Mutating a nanobody against the active-site face of a thioredoxin

A tryptophan just ahead of the two active-site cysteines was the most distinctive residue of this site, on a thioredoxin from Gammaproteobacteria. The binder was a 122-residue nanobody, numbered here sequentially along its chain rather than by an antibody scheme. The structures and binding effects below, however plausible, were computed and not measured.

Target: MTHVTRSDIPVLVDFWAPWCGPCQTMAPAFVQAASMLEPRVRLAKVNTEDEQQLAAQFGIRSIPTLVLFKNGREVARQSGAMGASEIVRWALSRA

Starting nanobody: QVQLVESGGGLVQAGASLRLSCAASGSIDSSASNGMGWYRQAPGKQRELVAAIIGSDGSTNYADSVKGRFTISRDRAKNMVYLQMNSLKPEDTAVYYCNFKQLLGYIIESSWGQGTQVTVSS

Predicted starting complex, target first:
């Protein structure tokens, strides 16, 4: 969370869990999106099993969920698996 | 919905073993992503993950504080999950909860048992 509040560029966060098949399927796409979005947008992942309080703080009720932060504030979220180009387009349209 | 019934808790001396059992029943979508595990909550503390097993491949996760002492296992035919707890310490004293999570679409459904008390005396 400290990276989100201190970033001068947007941060895109992937909330996921090990037991979540669609989350595992999306993982390569998220990596591809990072190569296309950085350094304009920083990407991070949160394992909701390890960070249960953080997931609850942000009301994560669906996974995978992408949340975009700008200036330390949430500006958008999207639940469900997406491909790399969809992630990039979604993130840039909201950034 | 999935119903969970725990058993196997009790009062034991430090160094002893206990085996917790959790029976799952109800609406389980066998094609959905799911996971099952054990959490514990000591007085005045937050509920924490102890051990989990992933439904699809049977891989396991453990809290660092229990690695090497606790083993999670399952019997898929009986819809049972077990926690073998060896070398118990007073710090393991807590209410232990069985948890089942599954995706319906992308929505997390989470079910909890009523809990079983484990007390470890020194």
């Amino acid at each position: 969370m400290t990276h989100v509040t201190r970033s001068d560029i947007p941060v895109l966060v992937d909330f996921w869990a090990p037991w979540c098949g669609p989350c595992q399927t999306m993982a390569p796409a998220f990596v591809q999106a990072a190569s296309m979005l950085e350094p304009r947008v920083r990407l991070a992942k949160v394992n909701t099993e390890d960070e249960q309080q953080l997931a609850a703080q942000f009301g994560i009720r669906s996974i995978p969920t992408l949340v975009l932060f700008k200036n330390g504030r949430e500006v958008a979220r999207q639940s469900g698996a997406m491909g790399a180009s969809e992630i990039v387009r979604w993130a840039l349209s909201r950034a | 919905q999935v119903q969970l019934v725990e058993s196997g808790g009790g009062l034991v001396q430090a160094g002893a073993s206990l085996r917790l059992s959790c029976a799952a029943s109800g609406s389980i979508d066998s094609s959905a992503s799911n996971g099952m595990g054990w959490y514990r909550q000591a007085p005045g503390k937050q509920r924490e993950l102890v051990a989990a097993i992933i439904g699809s491949d049977g891989s396991t996760n453990y809290a660092d504080s229990v690695k090497g002492r606790f083993t999670i296992s399952r019997d898929r035919a009986k819809n049972m999950v077990y926690l073998q707890m060896n070398s118990l310490k007073p710090e393991d004293t807590a209410v232990y909860y069985c948890n089942f999570k599954q995706l319906l679409g992308y929505i997390i459904e989470s079910s909890w048992g009523q809990g079983t008390q484990v007390t470890v005396s020194s």

In the starting model, that tryptophan, the target's Trp19, touched the nanobody's Ile54 in CDR2 and Lys101, Leu103 and Ile108 in CDR3. Tyr106 and Ile108 made backbone hydrogen bonds to the target's Ile63 and Arg61, respectively, while Tyr39 and Lys101 engaged the target's Glu49. Every mutation was in the nanobody, and each trial was built on and compared with the best design so far.

Trial 1 was G35S/Y106W, and predicted affinity afterwards was about unchanged. Ser35 in CDR1 packed against the target's Trp19, which glycine had only grazed. Trp106 repeated what tyrosine had done, resting on the target's Pro22 and Gly80 and keeping the backbone bond to Ile63. The extra packing brought no evident benefit, and the starting design stayed.

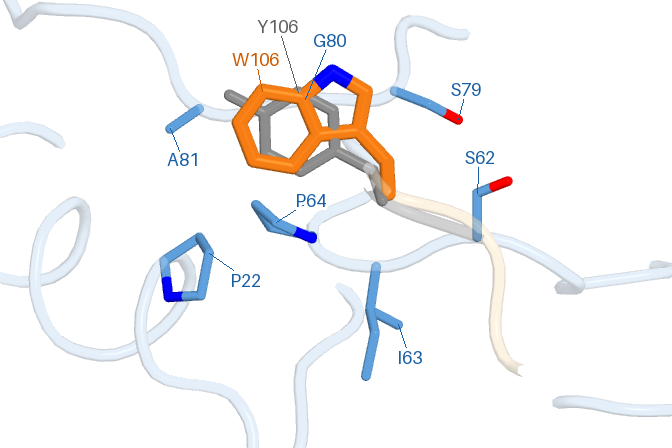
Y106W, with the old side chain in gray, the new one in orange and target residues, including Pro22, Ile63 and Gly80, in blue. In every panel, a dashed line is a polar contact in that particular model; a bond that most other predictions lack is treated as absent in the text.

In trial 2, what S31G/Y106W did, basically, was boost predicted binding. Position 31 in CDR1 had no lasting target contact as either residue. Trp106 kept the tyrosine's contacts and this time also reached the target's Pro64. A broader ring plausibly suited this patch of prolines and glycine, but the credit could not be divided between the mutations. Both were carried forward.

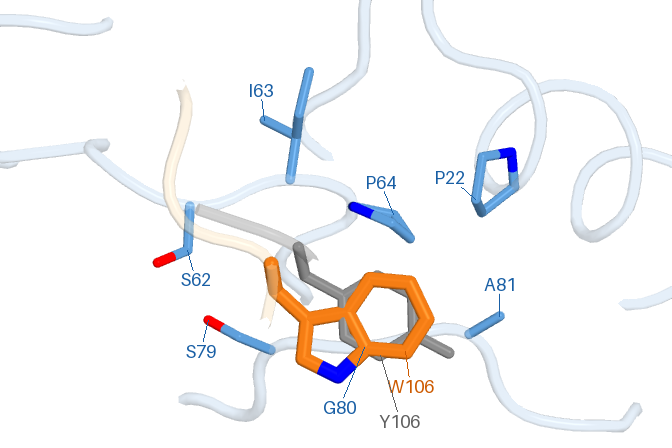
Y106W beside the target's Pro22, Pro64 and Gly80.

Trial 3 assessed K101L/W106L, whose modelled binding was far weaker than that of the best design so far. Lys101 had lain against the target's Trp19, and Trp106 had covered Pro22, Pro64 and Gly80. The variant could not be placed on the target with confidence. Leucine has neither lysine's reach nor tryptophan's flat face, and either loss might have mattered.

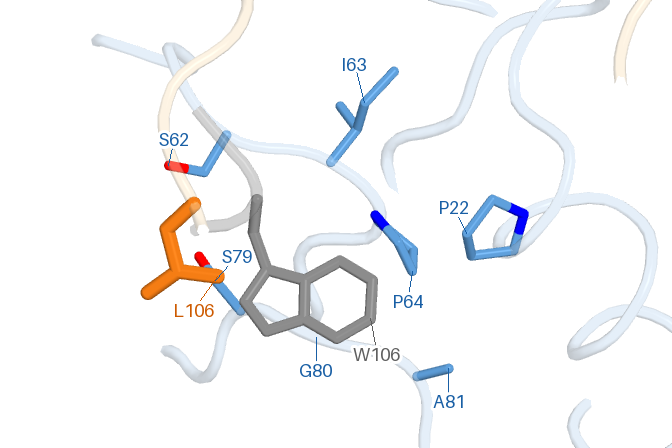
W106L with the target's Pro22, Ile63, Pro64 and Gly80.

The predicted affinity of G35V/I54N, in trial 4, came out far behind. Gly35 had skimmed the target's Trp19, while Ile54 had packed against Trp19, Gly21 and Gln24. No reliable binding arrangement emerged. A branched valine might have crowded the tryptophan, or the polar asparagine might have been a poor substitute for isoleucine's hydrophobic surface.

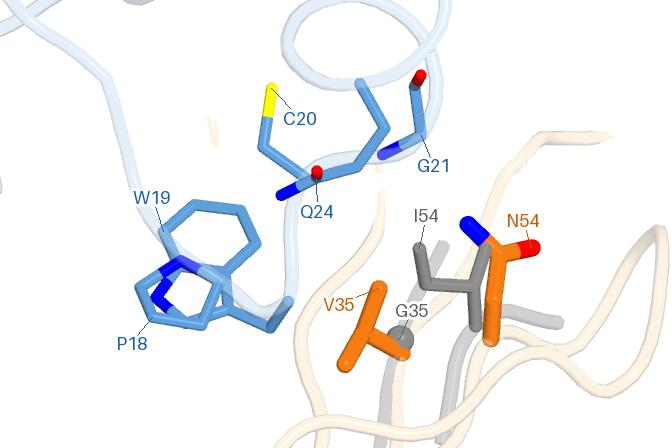
I54N and G35V near the target's Trp19, Gly21 and Gln24.

Trial 5, I108Y, seemed to hurt predicted binding badly. Ile108 had nestled against the target's Trp19, Arg61 and Ile63 while bonding to Arg61 backbone to backbone. This mutation alone left the pose uncertain. My inference was that a broad, rigid ring did not fit where the two backbones had to lie close together.

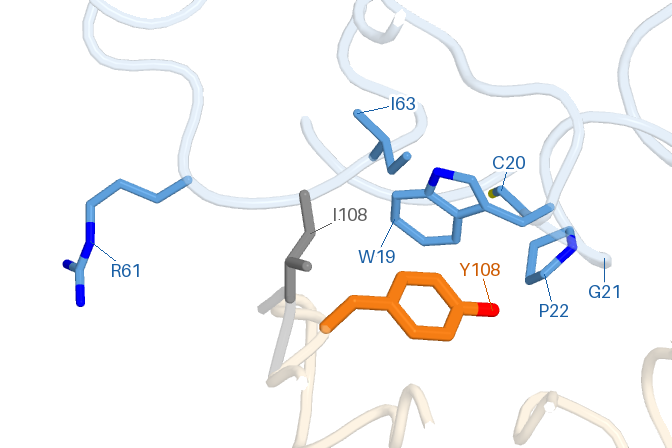
I108Y among the target's Trp19, Arg61 and Ile63.

Trial 6 was A32M/N34Q/I108N, after which computed affinity was sharply reduced. Ala32 had only brushed the target's Gly21 and Pro22, and Asn34 its Trp19. With no dependable pose, the cause stayed open. Asparagine offered little hydrocarbon to replace Ile108 against Trp19 and Ile63, but the longer CDR1 side chains could also have interfered.

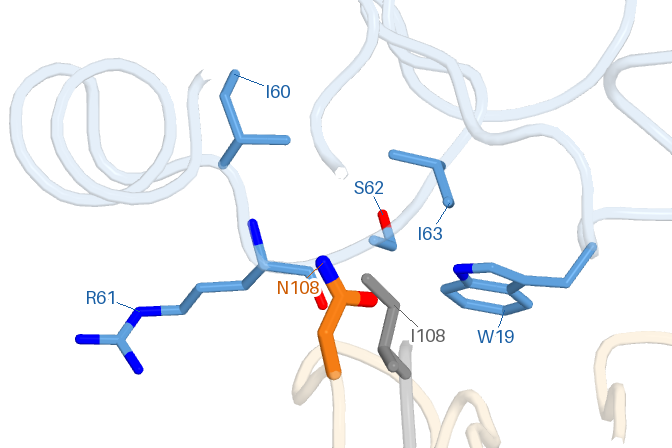
I108N with the target's Trp19, Arg61 and Ile63.

In trial 7, what A32I/S33I/N61Y did was greatly reduce predicted binding. Ala32 and Ser33 had sat lightly by the target's Pro22. The nanobody's Asn61, in CDR2, had packed on the target's Pro18 and hydrogen-bonded to its backbone. The model found no convincing placement. Loss of that amide and added bulk in CDR1 were both possible causes.

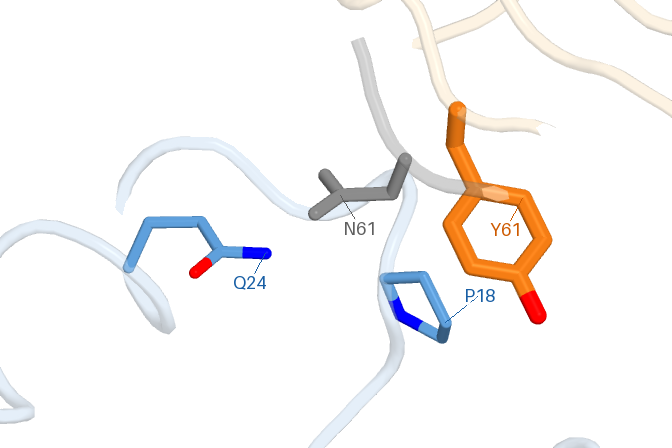
N61Y near the target's Pro18 and Gln24.

Trial 8 looked at L103F, whose predicted binding was much weaker than that of the best design so far. Leu103 had packed against both Trp19 and Pro22 of the target, and with phenylalanine no trustworthy complex formed in the model. Both residues are hydrophobic, so shape was the likelier problem: the space between the target's rings apparently suited a compact aliphatic group.

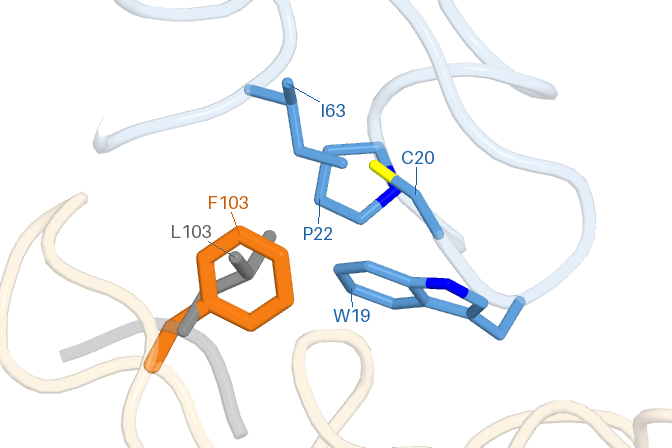
L103F beside the target's Trp19, Cys20, Pro22 and Ile63.

The computed affinity of I107E, in trial 9, came out ahead. This CDR3 position made only glancing contact with the target's Arg61 and Ser62, before and after, and no salt bridge appeared. The contacts therefore did not explain the gain, though a polar side chain may have suited a spot so little covered by the target. Glu107 was kept.

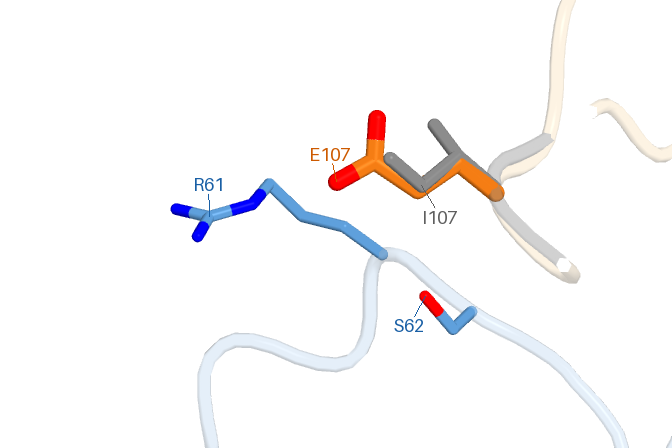
I107E next to the target's Arg61 and Ser62.

Trial 10, K101P/L103I/I108L, looked very damaging to predicted binding. All three original side chains had packed on the target's Trp19, and the variant had no well-defined pose. Proline could have distorted CDR3, while swapping leucine and isoleucine moves a branch point and could have spoiled a close fit. The effects could not be separated.

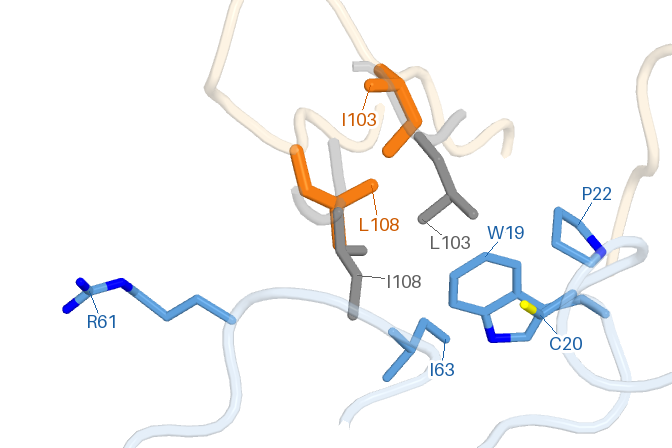
L103I and I108L with the target's Trp19, Pro22, Arg61 and Ile63.

Trial 11 was W106S, and predicted affinity was reduced. Serine kept the backbone bond to the target's Ile63 but lost the packing on Pro22, Pro64, Ser79 and Gly80 that tryptophan had by then. This suggested that the main chain set the position while the large ring added useful surface, so Trp106 stayed.

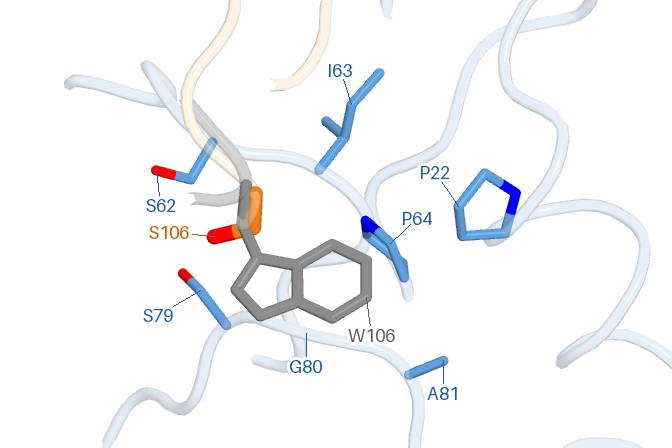
W106S with the target's Pro22, Ile63, Pro64, Ser79 and Gly80.

In trial 12, what G35S did on its own was strengthen modelled binding. Where glycine had hardly met the target's Trp19, serine packed against it and hydrogen-bonded to its backbone. That bond had not appeared in trial 1, which might explain the different results. A small hydroxyl-bearing side chain seemed well matched to the spot, and Ser35 was carried forward.

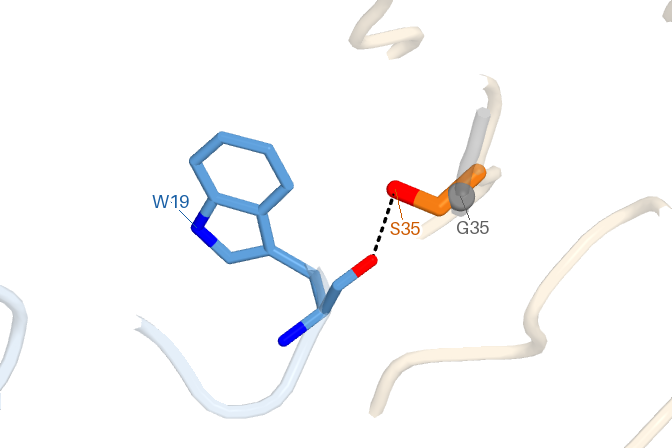
G35S against the target's Trp19.

Trial 13 assessed D29N/G55S/D57S, whose predicted binding was stronger than that of the best design so far. None of these CDR1 and CDR2 positions held a steady target contact, before or after, so the interface offered no explanation. Removing negative charge or altering loop preferences might have helped indirectly. All three mutations were kept.

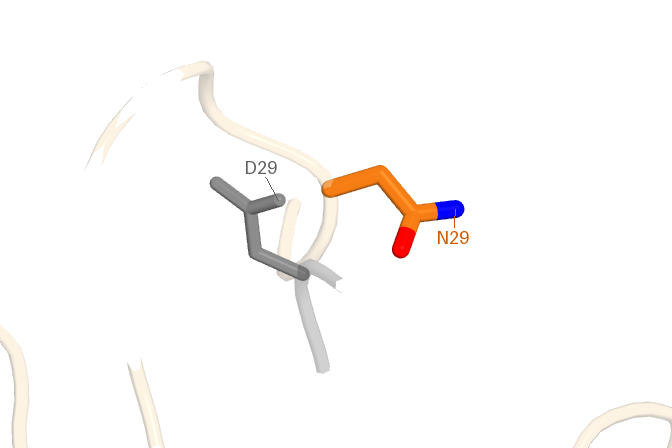
D29N, with no target residue near enough to be drawn.

The predicted affinity of S33I/N61W/K101V, in trial 14, fell far behind. Ser33 had been packing on the target's Pro22, Asn61 bonding to Pro18, and Lys101 lying on Trp19. The variant could not be positioned reliably. It put bulk where small polar residues had been and shortened the side chain at 101, any of which might have been responsible.

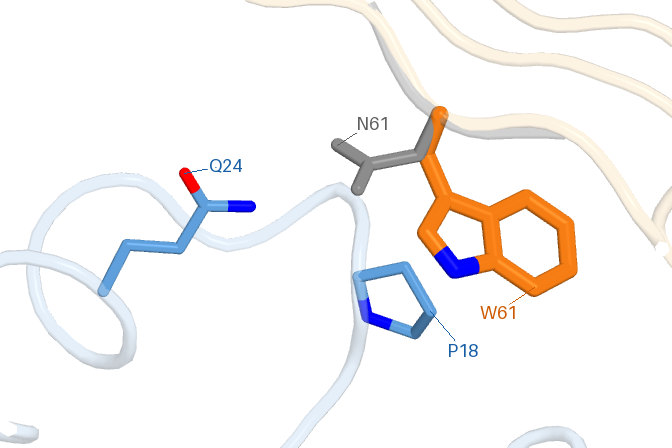
N61W near the target's Pro18 and Gln24.

Trial 15, A52G/S59T/L103P, seemed to cost a great deal of predicted binding. In CDR2, Ala52 had touched the target's Trp19, while Ser59 had no regular partner. No credible pose resulted. Glycine removed a methyl group from beside Trp19, and proline both constrained CDR3 and gave up leucine's reach toward Trp19 and Pro22, so either was a reasonable suspect.

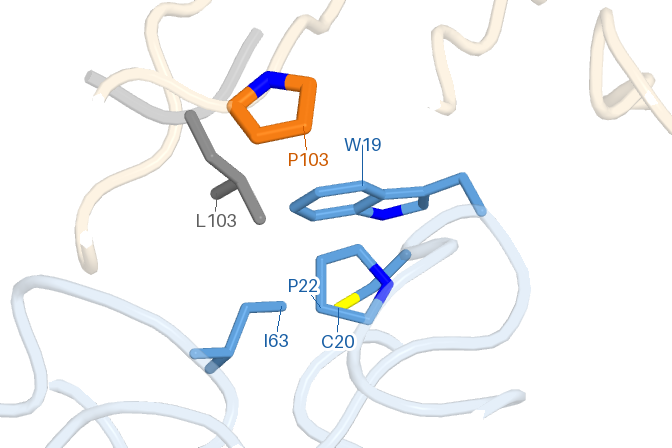
L103P with the target's Trp19, Cys20, Pro22 and Ile63.

Trial 16 was S33K/L103E, and modelled affinity dropped steeply. Both original residues had packed on the target's Pro22, with Leu103 also on Trp19, and the variant's placement was uncertain. A carboxylate between those nonpolar rings would probably have been costly to strip of water, although the long lysine could have contributed too.

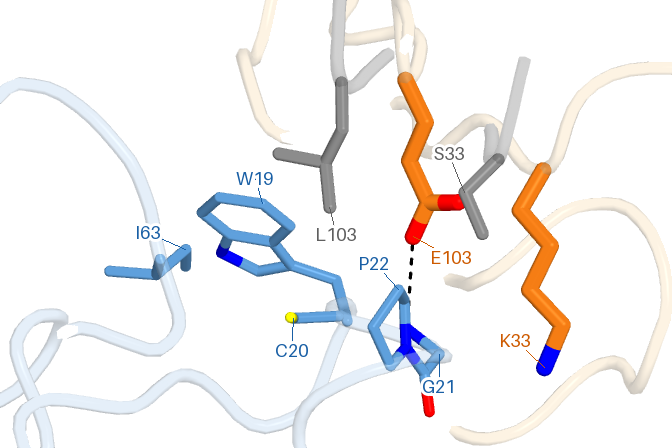
L103E and S33K around the target's Trp19, Gly21 and Pro22.

In trial 17, what S33D did was leave predicted binding about as it was. Aspartate packed on the target's Pro22 just as serine had, and gained no new partner. The position evidently tolerated a short charged residue without rewarding it, and Ser33 stayed.

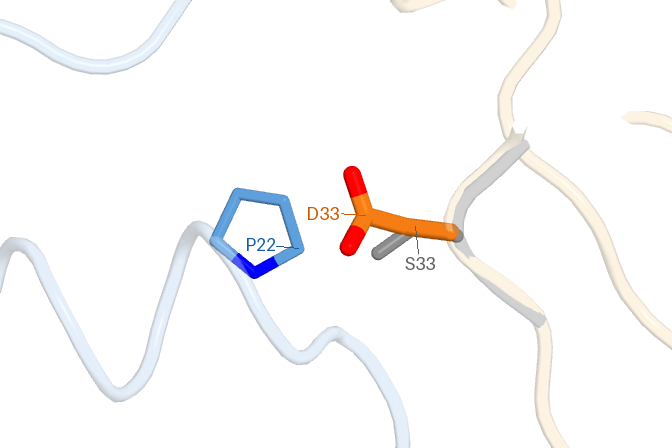
S33D beside the target's Pro22.

Trial 18 examined E107Q, whose computed binding was on par with that of the best design so far. Glutamine, like glutamate, only skirted the target's Arg61 and Ser62. This argued against negative charge as the source of the gain in trial 9 and fitted a general preference for polarity. Glu107 remained.

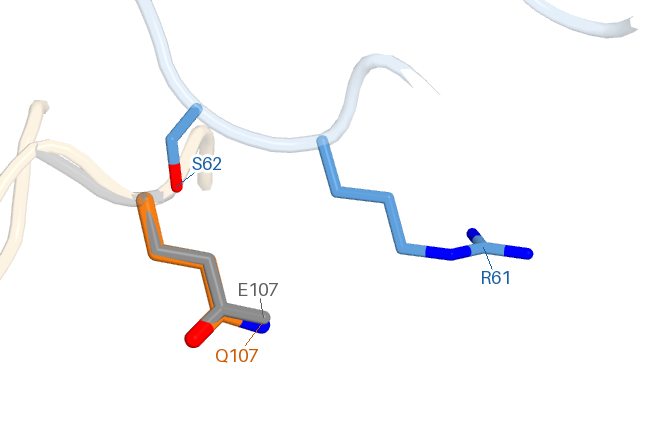
E107Q next to the target's Arg61 and Ser62.

The predicted affinity of N61F/I108R, in trial 19, came out behind. Phe61 still packed on the target's Pro18 but lost the hydrogen bond. Arg108 kept the backbone bond to the target's Arg61 and the packing on Trp19 and Ile63, lost the packing on Arg61, and added hydrogen bonds to Thr48 and the Ile60 backbone. Elsewhere, Glu107 gained a salt bridge to the target's Arg61 and Trp106 lost touch with Ser79. A flexible side chain could apparently be accommodated at 108, but the new polar contacts did not leave the pair of mutations better off, and neither was kept.

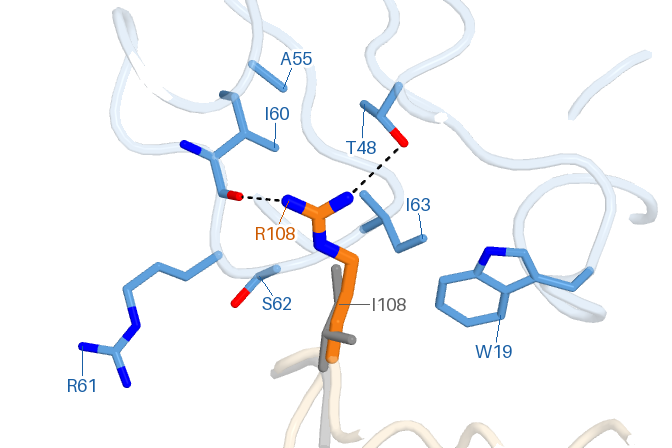
I108R with the target's Trp19, Thr48, Ile60, Arg61 and Ile63.

The best design overall was the one from trial 13, carrying D29N/S31G/G35S/G55S/D57S/Y106W/I107E. Its predicted binding was far better than the starting nanobody's, and its interface was modelled with confidence.

Final nanobody: QVQLVESGGGLVQAGASLRLSCAASGSINSGASNSMGWYRQAPGKQRELVAAIISSSGSTNYADSVKGRFTISRDRAKNMVYLQMNSLKPEDTAVYYCNFKQLLGWEIESSWGQGTQVTVSS

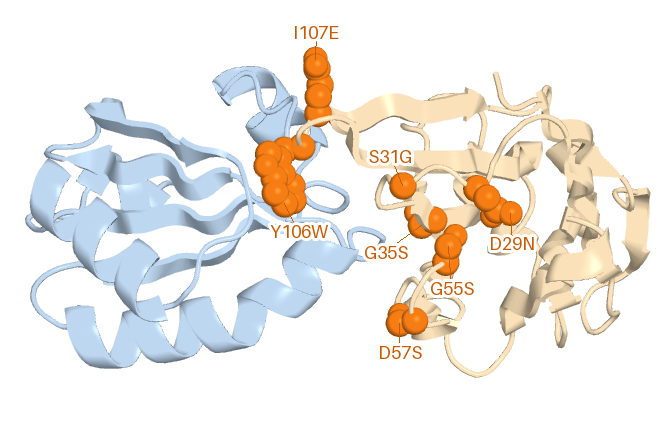
The final complex, with the target in pale blue, the nanobody in pale orange and side chains that differ from the start as orange spheres.

What the predictions favored was a close fit around the target's Trp19, supplied by the nanobody's Ser35, Ala52, Ile54, Lys101, Leu103 and Ile108. The clearest preferences were for the aliphatic Leu103 and Ile108, and for a small hydrogen-bonding serine at 35. Position 106 favored a large aromatic side chain over the target's Pro22, Pro64, Ser79 and Gly80, with the backbones of 106 and 108 bonded to the target's Ile63 and Arg61. Around this core, Asn61 bonded to the target's Pro18, and the framework's Tyr39 and Arg47 to its Glu49 and Gln52. Position 107 did well with a polar residue, charged or not, and 33 accepted serine or aspartate.

The predictions argued most directly against aromatic rings at 103 or 108 and against shrinking 106 to serine. Replacing Ile54, Asn61 or Lys101, or putting bulky residues at 32 and 33, also went with weaker predicted binding, but only in combinations, so those warnings were less certain.